A minibinder against a bacterial DUF5678 domain

The surface this binder covers, on a bacterial DUF5678 domain-containing protein, consists of an exposed strand edge, the loops around it and part of a helix. The binder has 83 residues and lays one of its own strands along that edge.

The target sequence is: MGKKLTWEDMKKNYPDEWLLIADFELDSSGHVVSGVVERHSKEKGDVYRLPALGRSSAFRYTGESDF

The starting binder is: MSKKEIVKIAKEILKEIVKEKAKKGGLEVDYNVEDRGDNIILTGKYEGYEILFPPISKKKSREEIEKAVRKFVDDIIIIFKNQ

The two are predicted to dock like this:
């Protein structure tokens, strides 16, 4: 069972990394407020692995992005 | 383009790209475009898995939206095929 983190905690713990985030909460604009980081890596391709079956995951980057 | 038009355009672009990829025997991914006010979110669902991509600003040009949607579909195929 993973620890639920705020977006600020995610940026602090995993600076400039790609994340797959489960059990997430989004704000009205679609940004992640909180969730459980299932995978993280400096390399985008390393997080290209599905979460547990039956779950939704948010794909995010903690650095600056064009998104 | 208006915010309402951006959602419609993104859905149309997505449909065209999915049709293009399906000609090559692709996965039956359920793609969607969520309207989040100033942003859209692209999603893909396949066999009980769902991935939500980062929000895309509705202030982007049609060309920028097309590029983003194409990148999204390419990445979704990689993600789901890697399993």
């Amino acid at each position: 069972m993973g620890k639920k983190l705020t977006w600020e905690d995610m940026k602090k713990n995993y600076p400039d990394e790609w994340l797959l985030i489960a059990d997430f909460e989004l704000d009205s604009s679609g940004h992640v407020v909180s969730g459980v980081v299932e995978r993280h890596s400096k390399e985008k391709g390393d997080v290209y692995r599905l979460p547990a079956l039956g779950r939704s995951s948010a794909f995010r980057y903690t650095g600056e992005s064009d998104f | 383009m208006s915010k309402k038009e951006i959602v419609k355009i993104a859905k149309e672009i997505l449909k065209e790209i999915v049709k293009e990829k399906a000609k090559k025997g692709g996965l039956e991914v359920d793609y969607n475009v969520e309207d989040r006010g100033d942003n859209i979110i692209l999603t893909g669902k396949y066999e009980g898995y769902e991935i939500l991509f980062p929000p895309i600003s509705k202030k982007k040009s049609r060309e920028e939206i097309e590029k983003a949607v194409r990148k999204f579909v390419d990445d979704i195929i990689i993600i789901f095929k890697n399993q």

All structures and outcomes here are computed, and none has been confirmed by experiment. Each round makes substitutions in the best design so far, the template, and is judged against it. Substituted residues always belong to the binder, and the partners they touch belong to the target.

We begin with L52F+I56L. Leu52, on the binder's third strand, rests on Phe24 and makes backbone hydrogen bonds with Ser57, Phe59 and Arg60, while Ile56 grazes Phe67. Following these substitutions, predicted binding is essentially unchanged. Phe52 adds Ala58 and Leu56 has no steady partner. The strand pairing persists, as it can when only side chains differ.

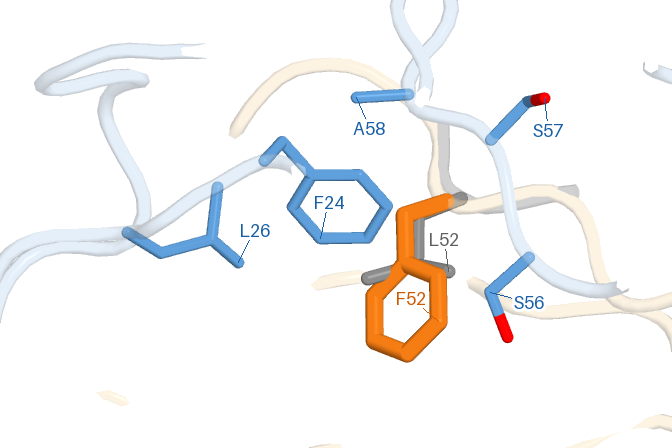
L52F near target Phe24 and Ala58, with the old side chain gray, the new one orange and target residues blue. Throughout, dashed lines are the polar contacts of just the one model drawn; some don't hold up in repeat predictions, and the text doesn't count them.

Round two is R36I+E47L+I56A+K71P. Arg36 covers the Leu26 to Gly30 turn, Glu47 and Ile56 skim Leu53 and Phe67, and Lys71 sits near the like-charged Lys44. The predicted verdict is severe impairment. No reliable pose emerges, so contacts cannot explain it, though proline may disrupt the binder's second helix.

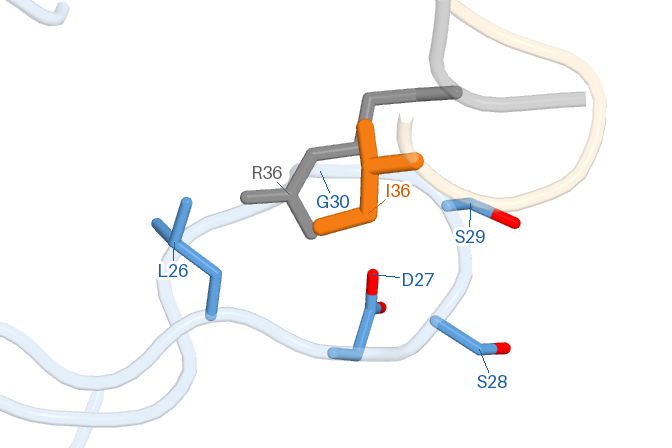
R36I beside target Leu26 through Gly30.

Next comes L52F+F53S+I56M+N82F. Leu52 meets Phe24, Phe53 leans on Phe59, and Ile56 and Asn82 brush Phe67 and Tyr48. This variant is predicted to be an equivalent binder. Phe52 adds Ser56 and Ala58, while Ser53 gives up Phe59 but retains its backbone bond to Arg60. Gains and losses may cancel.

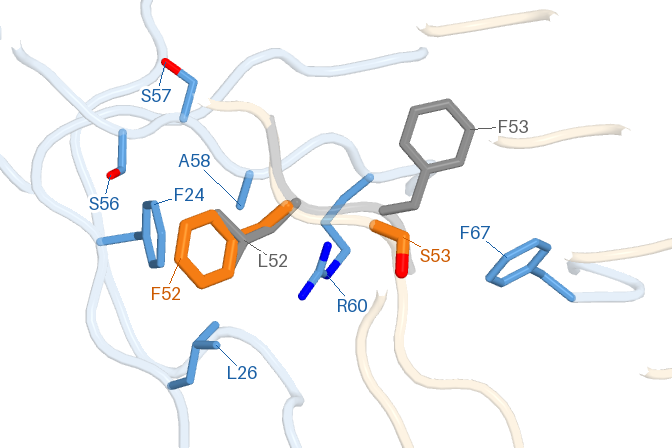
L52F and F53S near target Phe24, Ala58 and Arg60.

Round four tries R36Y+E47R+L52Y+I79M. Arg36 lies over the turn, Glu47 skims Leu53, Leu52 meets Phe24 and Ile79 rests on Tyr48. The variant gains predicted affinity and becomes the template. Tyr36 adds Ser28 but loses a bond to the Asp27 backbone, Tyr52 reaches Leu26 and Ala58, and Met79 reaches Phe59. Broader packing plausibly helps, though no substitution can claim the credit alone.

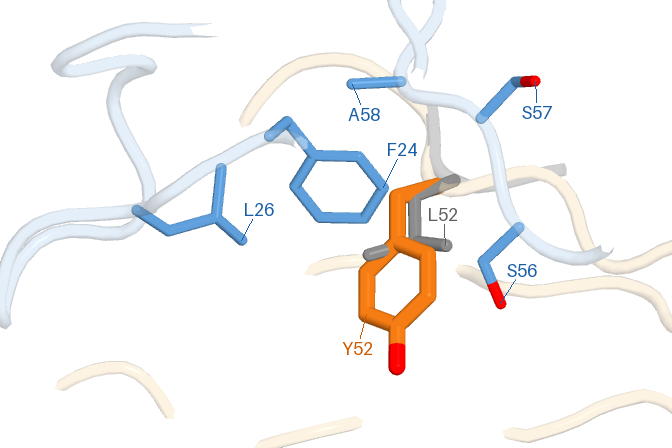
L52Y near target Phe24, Leu26 and Ala58.

Now consider I51Q+Y52V+F80W+Q83Y. Ile51, Phe80 and Gln83 all touch Leu50, and Tyr52 spans Phe24, Leu26 and Ala58. With these changes, the complex shows about the same computed binding. Gln51 shifts to Phe59, Trp80 and Tyr83 hold Leu50, and Val52 loses Leu26 but keeps the backbone pairing. A ring at 52 therefore seems optional.

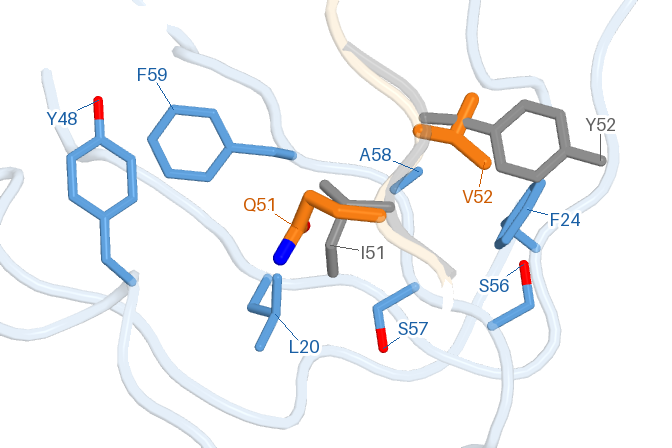
Y52V and I51Q near target Phe24, Ala58 and Phe59.

Round six is I51V+Y52F, again replacing the residues against Leu50 and against Phe24, Leu26 and Ala58. If this pair is introduced, the predicted verdict is improvement, and it becomes the template. Val51 only grazes the target strand, Phe52 keeps Phe24 and the backbone bonds, and binder Phe72 now meets Phe67. These contacts do not clearly explain the gain.

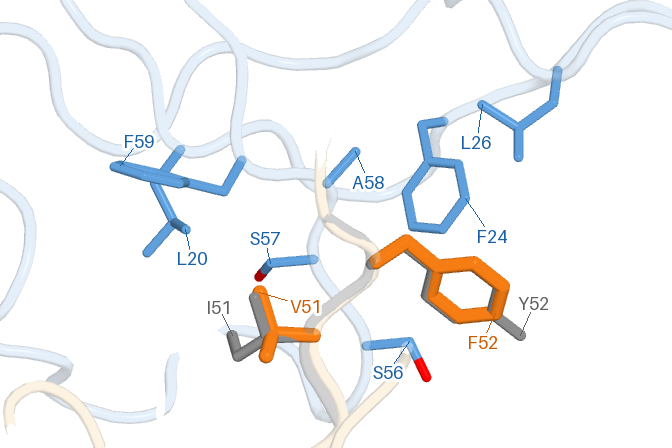
Y52F and I51V near target Phe24, Ser57 and Phe59.

We turn to Y36L+Y49E+F53I+I78K. Tyr36 covers the turn, Tyr49 touches Ala52, Phe53 touches Phe59 and Ile78 touches Tyr48. The prediction here is a greatly impaired binder. Glu49 moves to Leu50 and Lys78 stays on Tyr48, but Leu36 hardly reaches the turn, Ile53 leaves Phe59, and binder Pro54 loses Phe59 and Phe67. Packing appears to loosen in several places at once.

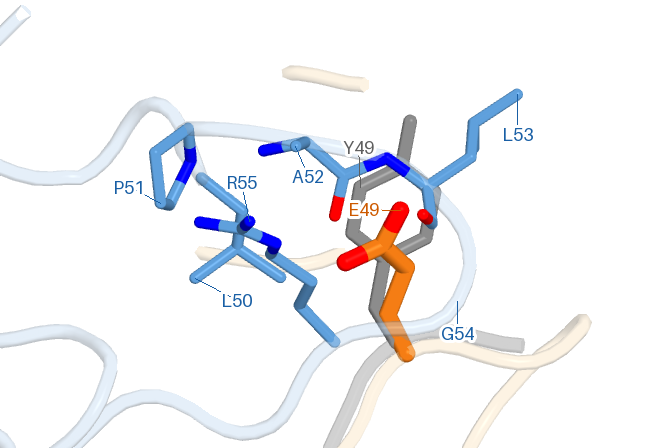
Y49E beside target Leu50, Pro51 and Ala52.

Round eight makes Y49N+F72R, where the old rings contact Ala52 and Phe67. The variant keeps its predicted affinity. Asn49 hydrogen-bonds to the Gly54 backbone, and Arg72 just brushes Phe67. Either both rings matter little or the new bond compensates.

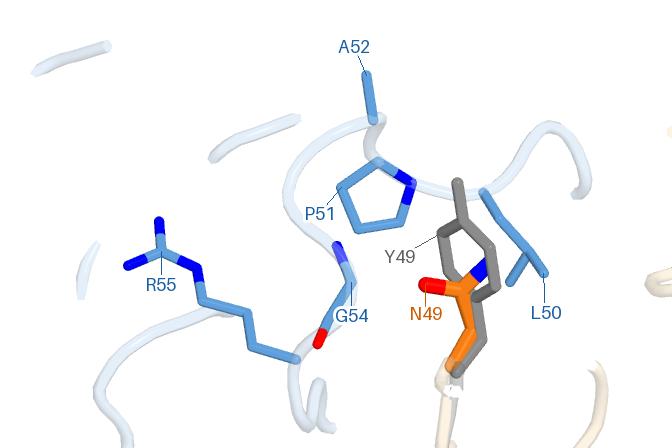
Y49N beside target Ala52 and Gly54.

Next is E50R+P54A+P55W+Q83E. Glu50 hydrogen-bonds to Ser56 and pairs with Ser57, Pro54 sits on Phe59 and Phe67, Pro55 on Gly30, and Gln83 on Leu50. Following these substitutions, modelled binding falls sharply. Trp55 finds His31, Arg60 and Phe67, but Ala54 loses its partners, Arg50 no longer pairs with Ser57, and binder residues 52 and 53 lose their backbone bonds to Arg60. The prolines may be holding the loop in shape for that pairing.

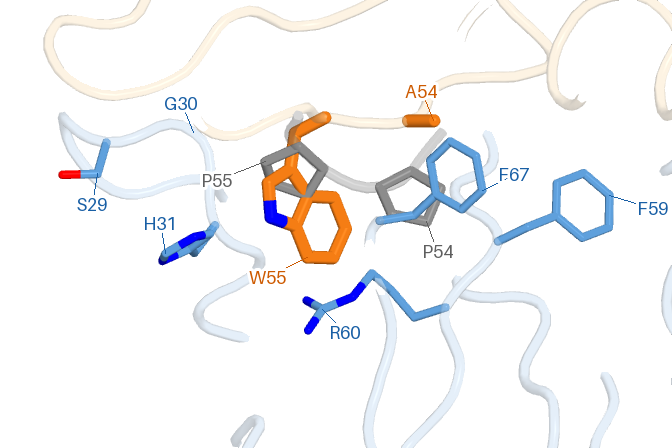
P55W and P54A near target His31, Phe59, Arg60 and Phe67.

Round ten is I41L+F53I+P55E+N82K. Ile41 and Pro55 meet Gly30, Phe53 meets Phe59 and Arg60, and Asn82 meets Arg49. The computed verdict is strong impairment. Glu55 forms a salt bridge with Arg60, yet Ile53 loses its backbone bond there, Leu41 barely reaches the turn, and binder Asp75 loses its bond to Tyr48. An exposed charge pair probably cannot repay the poorer fit.

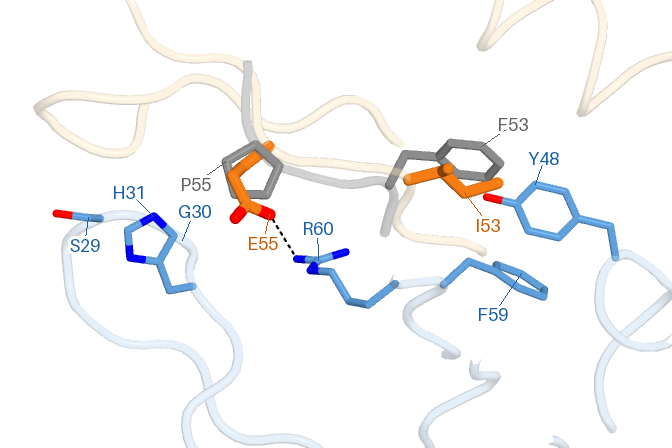
P55E and F53I near target His31, Phe59 and Arg60.

Then we have F53H+P55M+K71L+I78T. Phe53 rests on Phe59, Pro55 on Gly30 and Ile78 on Tyr48, with Lys71 near Lys44. This one is predicted to be a much weaker binder. His53 trades Phe59 for Tyr48, Met55 adds His31, and Leu71 and Thr78 have no steady partners. Binder Pro54 and Phe72 also release Phe67, so lost nonpolar contact may outweigh any relief of charge repulsion.

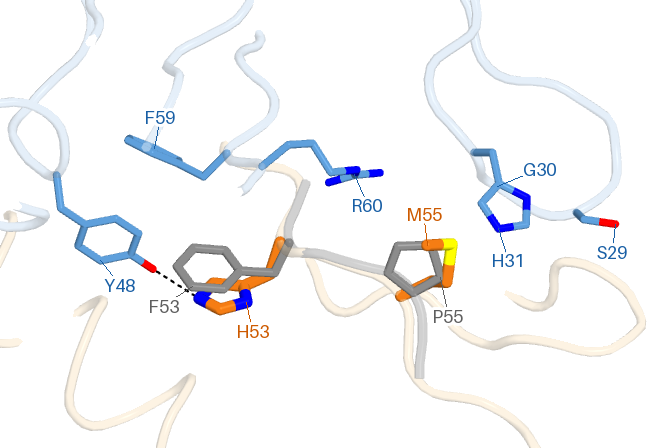
P55M and F53H near target Gly30, His31, Tyr48 and Phe59.

Round twelve pairs Y49N+F52Y, at residues touching Ala52 and Phe24. The variant roughly holds its expected affinity. Asn49 skims Pro51 through Arg55, Tyr52 adds Leu26 and Ala58, and binder Phe72 leaves Phe67. More contact at 52 does not seem to guarantee a gain.

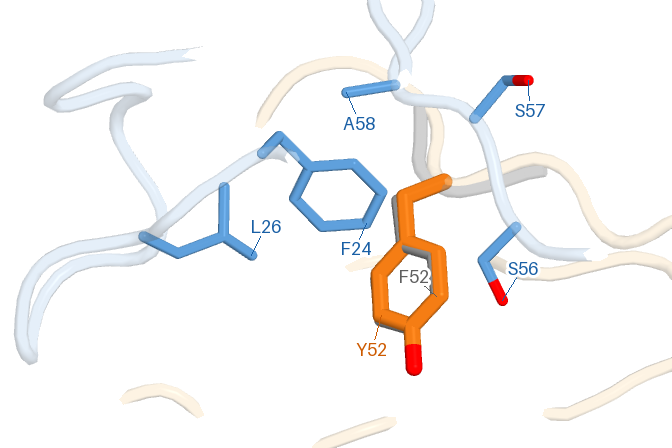
F52Y near target Phe24, Leu26 and Ala58.

Now take Y36D+E50A+D75L+I78L. Tyr36 covers the turn, Glu50 bonds to Ser56, and Ile78 touches Tyr48. Asp75 makes a salt bridge with Lys44 and a hydrogen bond with Tyr48. With these changes, predicted binding is far poorer. The model finds no dependable pose to inspect, but alanine and leucine cannot supply the acids' polar bonds.

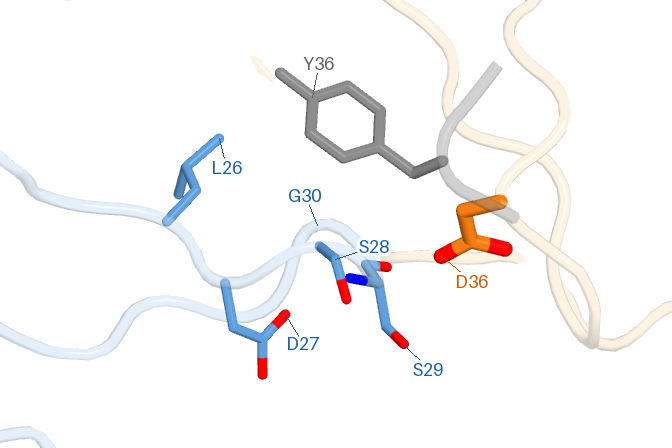
Y36D beside target Leu26 through Gly30.

Round fourteen is F53L+P54N+K60N+K71R. Phe53 and Pro54 share Phe59, Pro54 and Lys60 share Phe67, Lys60 bonds to the Asp66 backbone, and Lys71 faces Lys44. If these go in, the forecast is a large impairment. Asn54 bonds to Arg60, but none of the new residues packs against either phenylalanine, and Arg71 preserves the like charge. Uncovering those rings is a likely cost.

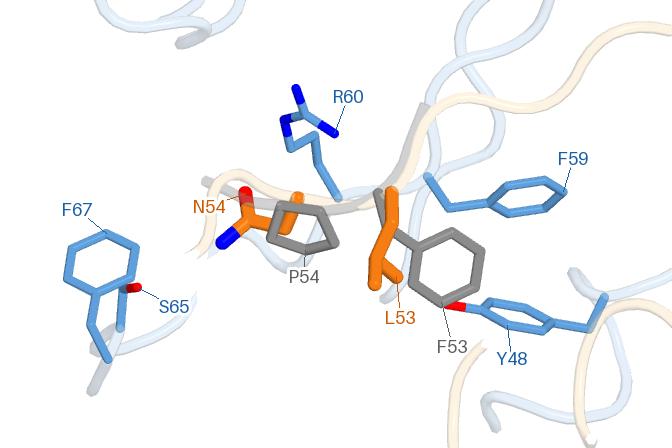
P54N and F53L near target Phe59, Arg60 and Phe67.

Next comes I41L+E50D+F52I+F80T, whose old residues touch Gly30, Ser56, Phe24 and Leu50 respectively. The prediction is a plainly impaired binder. Ile52 and Thr80 retain their packing partners, but Ile52 loses the backbone bond to Arg60, Leu41 only grazes the turn, and Asp50 stops packing on Ser56. Even conservative changes, it seems, can add up.

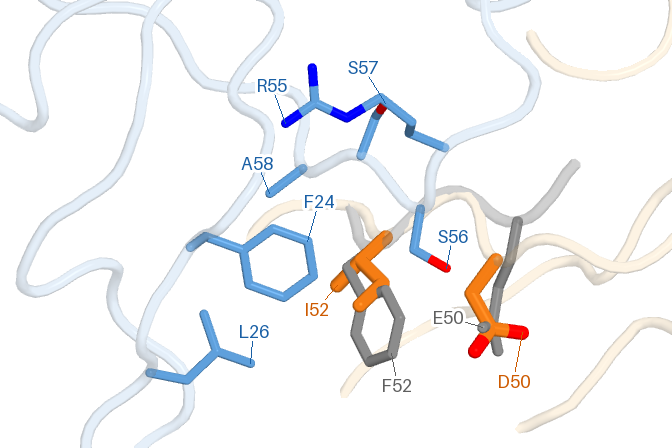
F52I and E50D near target Phe24, Ser56 and Ser57.

Round sixteen combines Y49N+F52Y+K71I+I78M. Tyr49 touches Ala52, Phe52 touches Phe24, Lys71 faces Lys44 and Ile78 touches Tyr48. The variant gains computed affinity and becomes the template. Asn49 makes only light contact, Tyr52 keeps Phe24, Ile71 grazes Lys44 and Met78 lies on Tyr48. The first two substitutions made little difference in round twelve, which points to the helix pair. Removing a repulsive charge while keeping Tyr48 covered is a plausible reason.

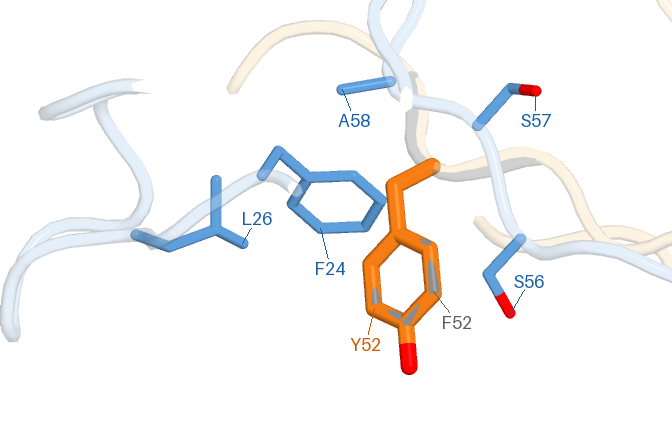
F52Y near target Phe24 and Ser57.

We move to Y36K+E50Y+F53Y+D75Q. Tyr36 covers the turn, Glu50 bonds with Arg55, Ser56 and Ser57, Phe53 meets Phe59, and Asp75 holds Lys44 and Tyr48. Following these substitutions, predicted binding drops steeply. Lys36 touches only Ser29, Tyr50 keeps only Ser57, Tyr53 leaves Phe59, and Gln75 keeps Tyr48 without the salt bridge. Any of these losses could contribute.

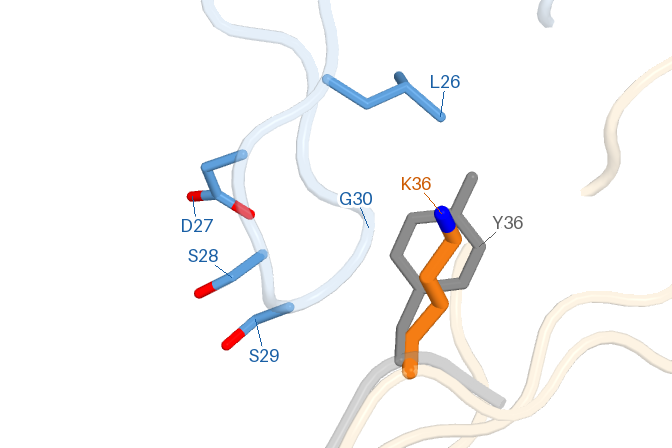
Y36K beside target Leu26 through Gly30.

Round eighteen is Y36M+E50M+D75G+Q83R. Tyr36, Glu50 and Asp75 hold those same partners, and Gln83 touches Leu50. The modelled verdict is heavy impairment. Met36 covers less of the turn, Met50 cannot hydrogen-bond to Ser56 through its side chain, Gly75 loses Lys44 and most contact with Tyr48, and Arg83 skims Leu50. Nonpolar contact seems a poor replacement for these polar bonds.

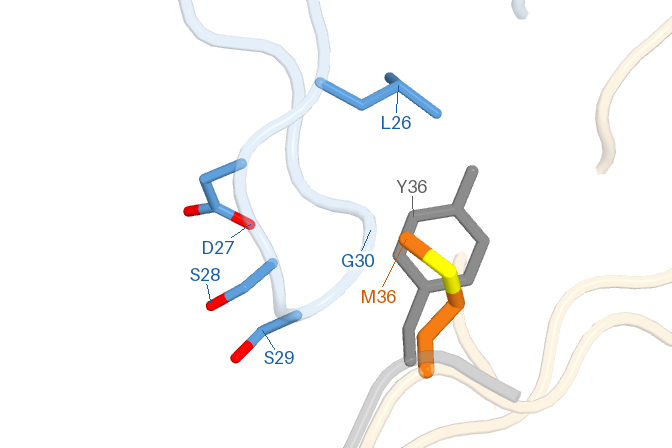
Y36M beside target Leu26 through Gly30.

The best design overall is the template from round sixteen, carrying R36Y+E47R+Y49N+I51V+L52Y+K71I+I78M+I79M. It is predicted to bind far better than the start, with a confidently modelled interface.

Its sequence is: MSKKEIVKIAKEILKEIVKEKAKKGGLEVDYNVEDYGDNIILTGKYRGNEVYFPPISKKKSREEIEKAVRIFVDDIIMMFKNQ

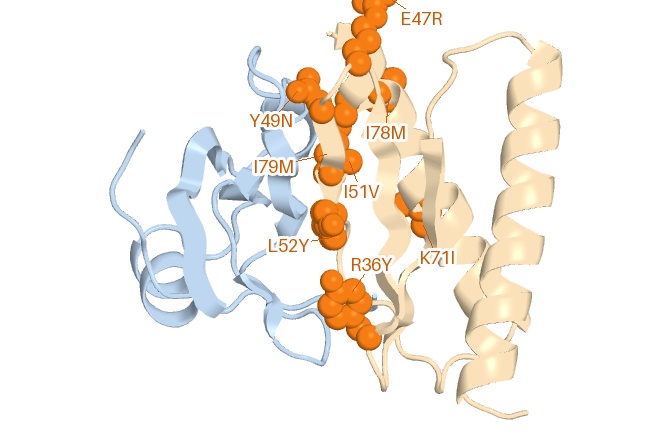
The final complex, with the target pale blue, the binder pale orange and side chains that differ from the start as orange spheres.

So what does this target want? The predictions favor backbone pairing between binder residues 50 to 53 and target Arg55 to Arg60, with Glu50 bonding to target Ser56. Binder position 52 needs some nonpolar surface against target Phe24, and leucine, valine, phenylalanine and tyrosine all serve. Binder Phe53 and Pro54 cover target Phe59 and Phe67, although serine at 53 is tolerated in one combination. A broad ring at binder position 36, helped by Ile41 and Pro55, suits the target's Leu26 to His31 turn.

On the binder's helix, the predictions favor an acid at 75 for target Lys44 and Tyr48, an uncharged neighbor at 71, and nonpolar side chains at 78 to 80 against target Tyr48 and Leu50. They argue against proline within that helix, and against replacing binder Tyr36, Glu50, Pro54, Pro55 or Asp75. Those substitutions always come with others, so their individual costs remain uncertain.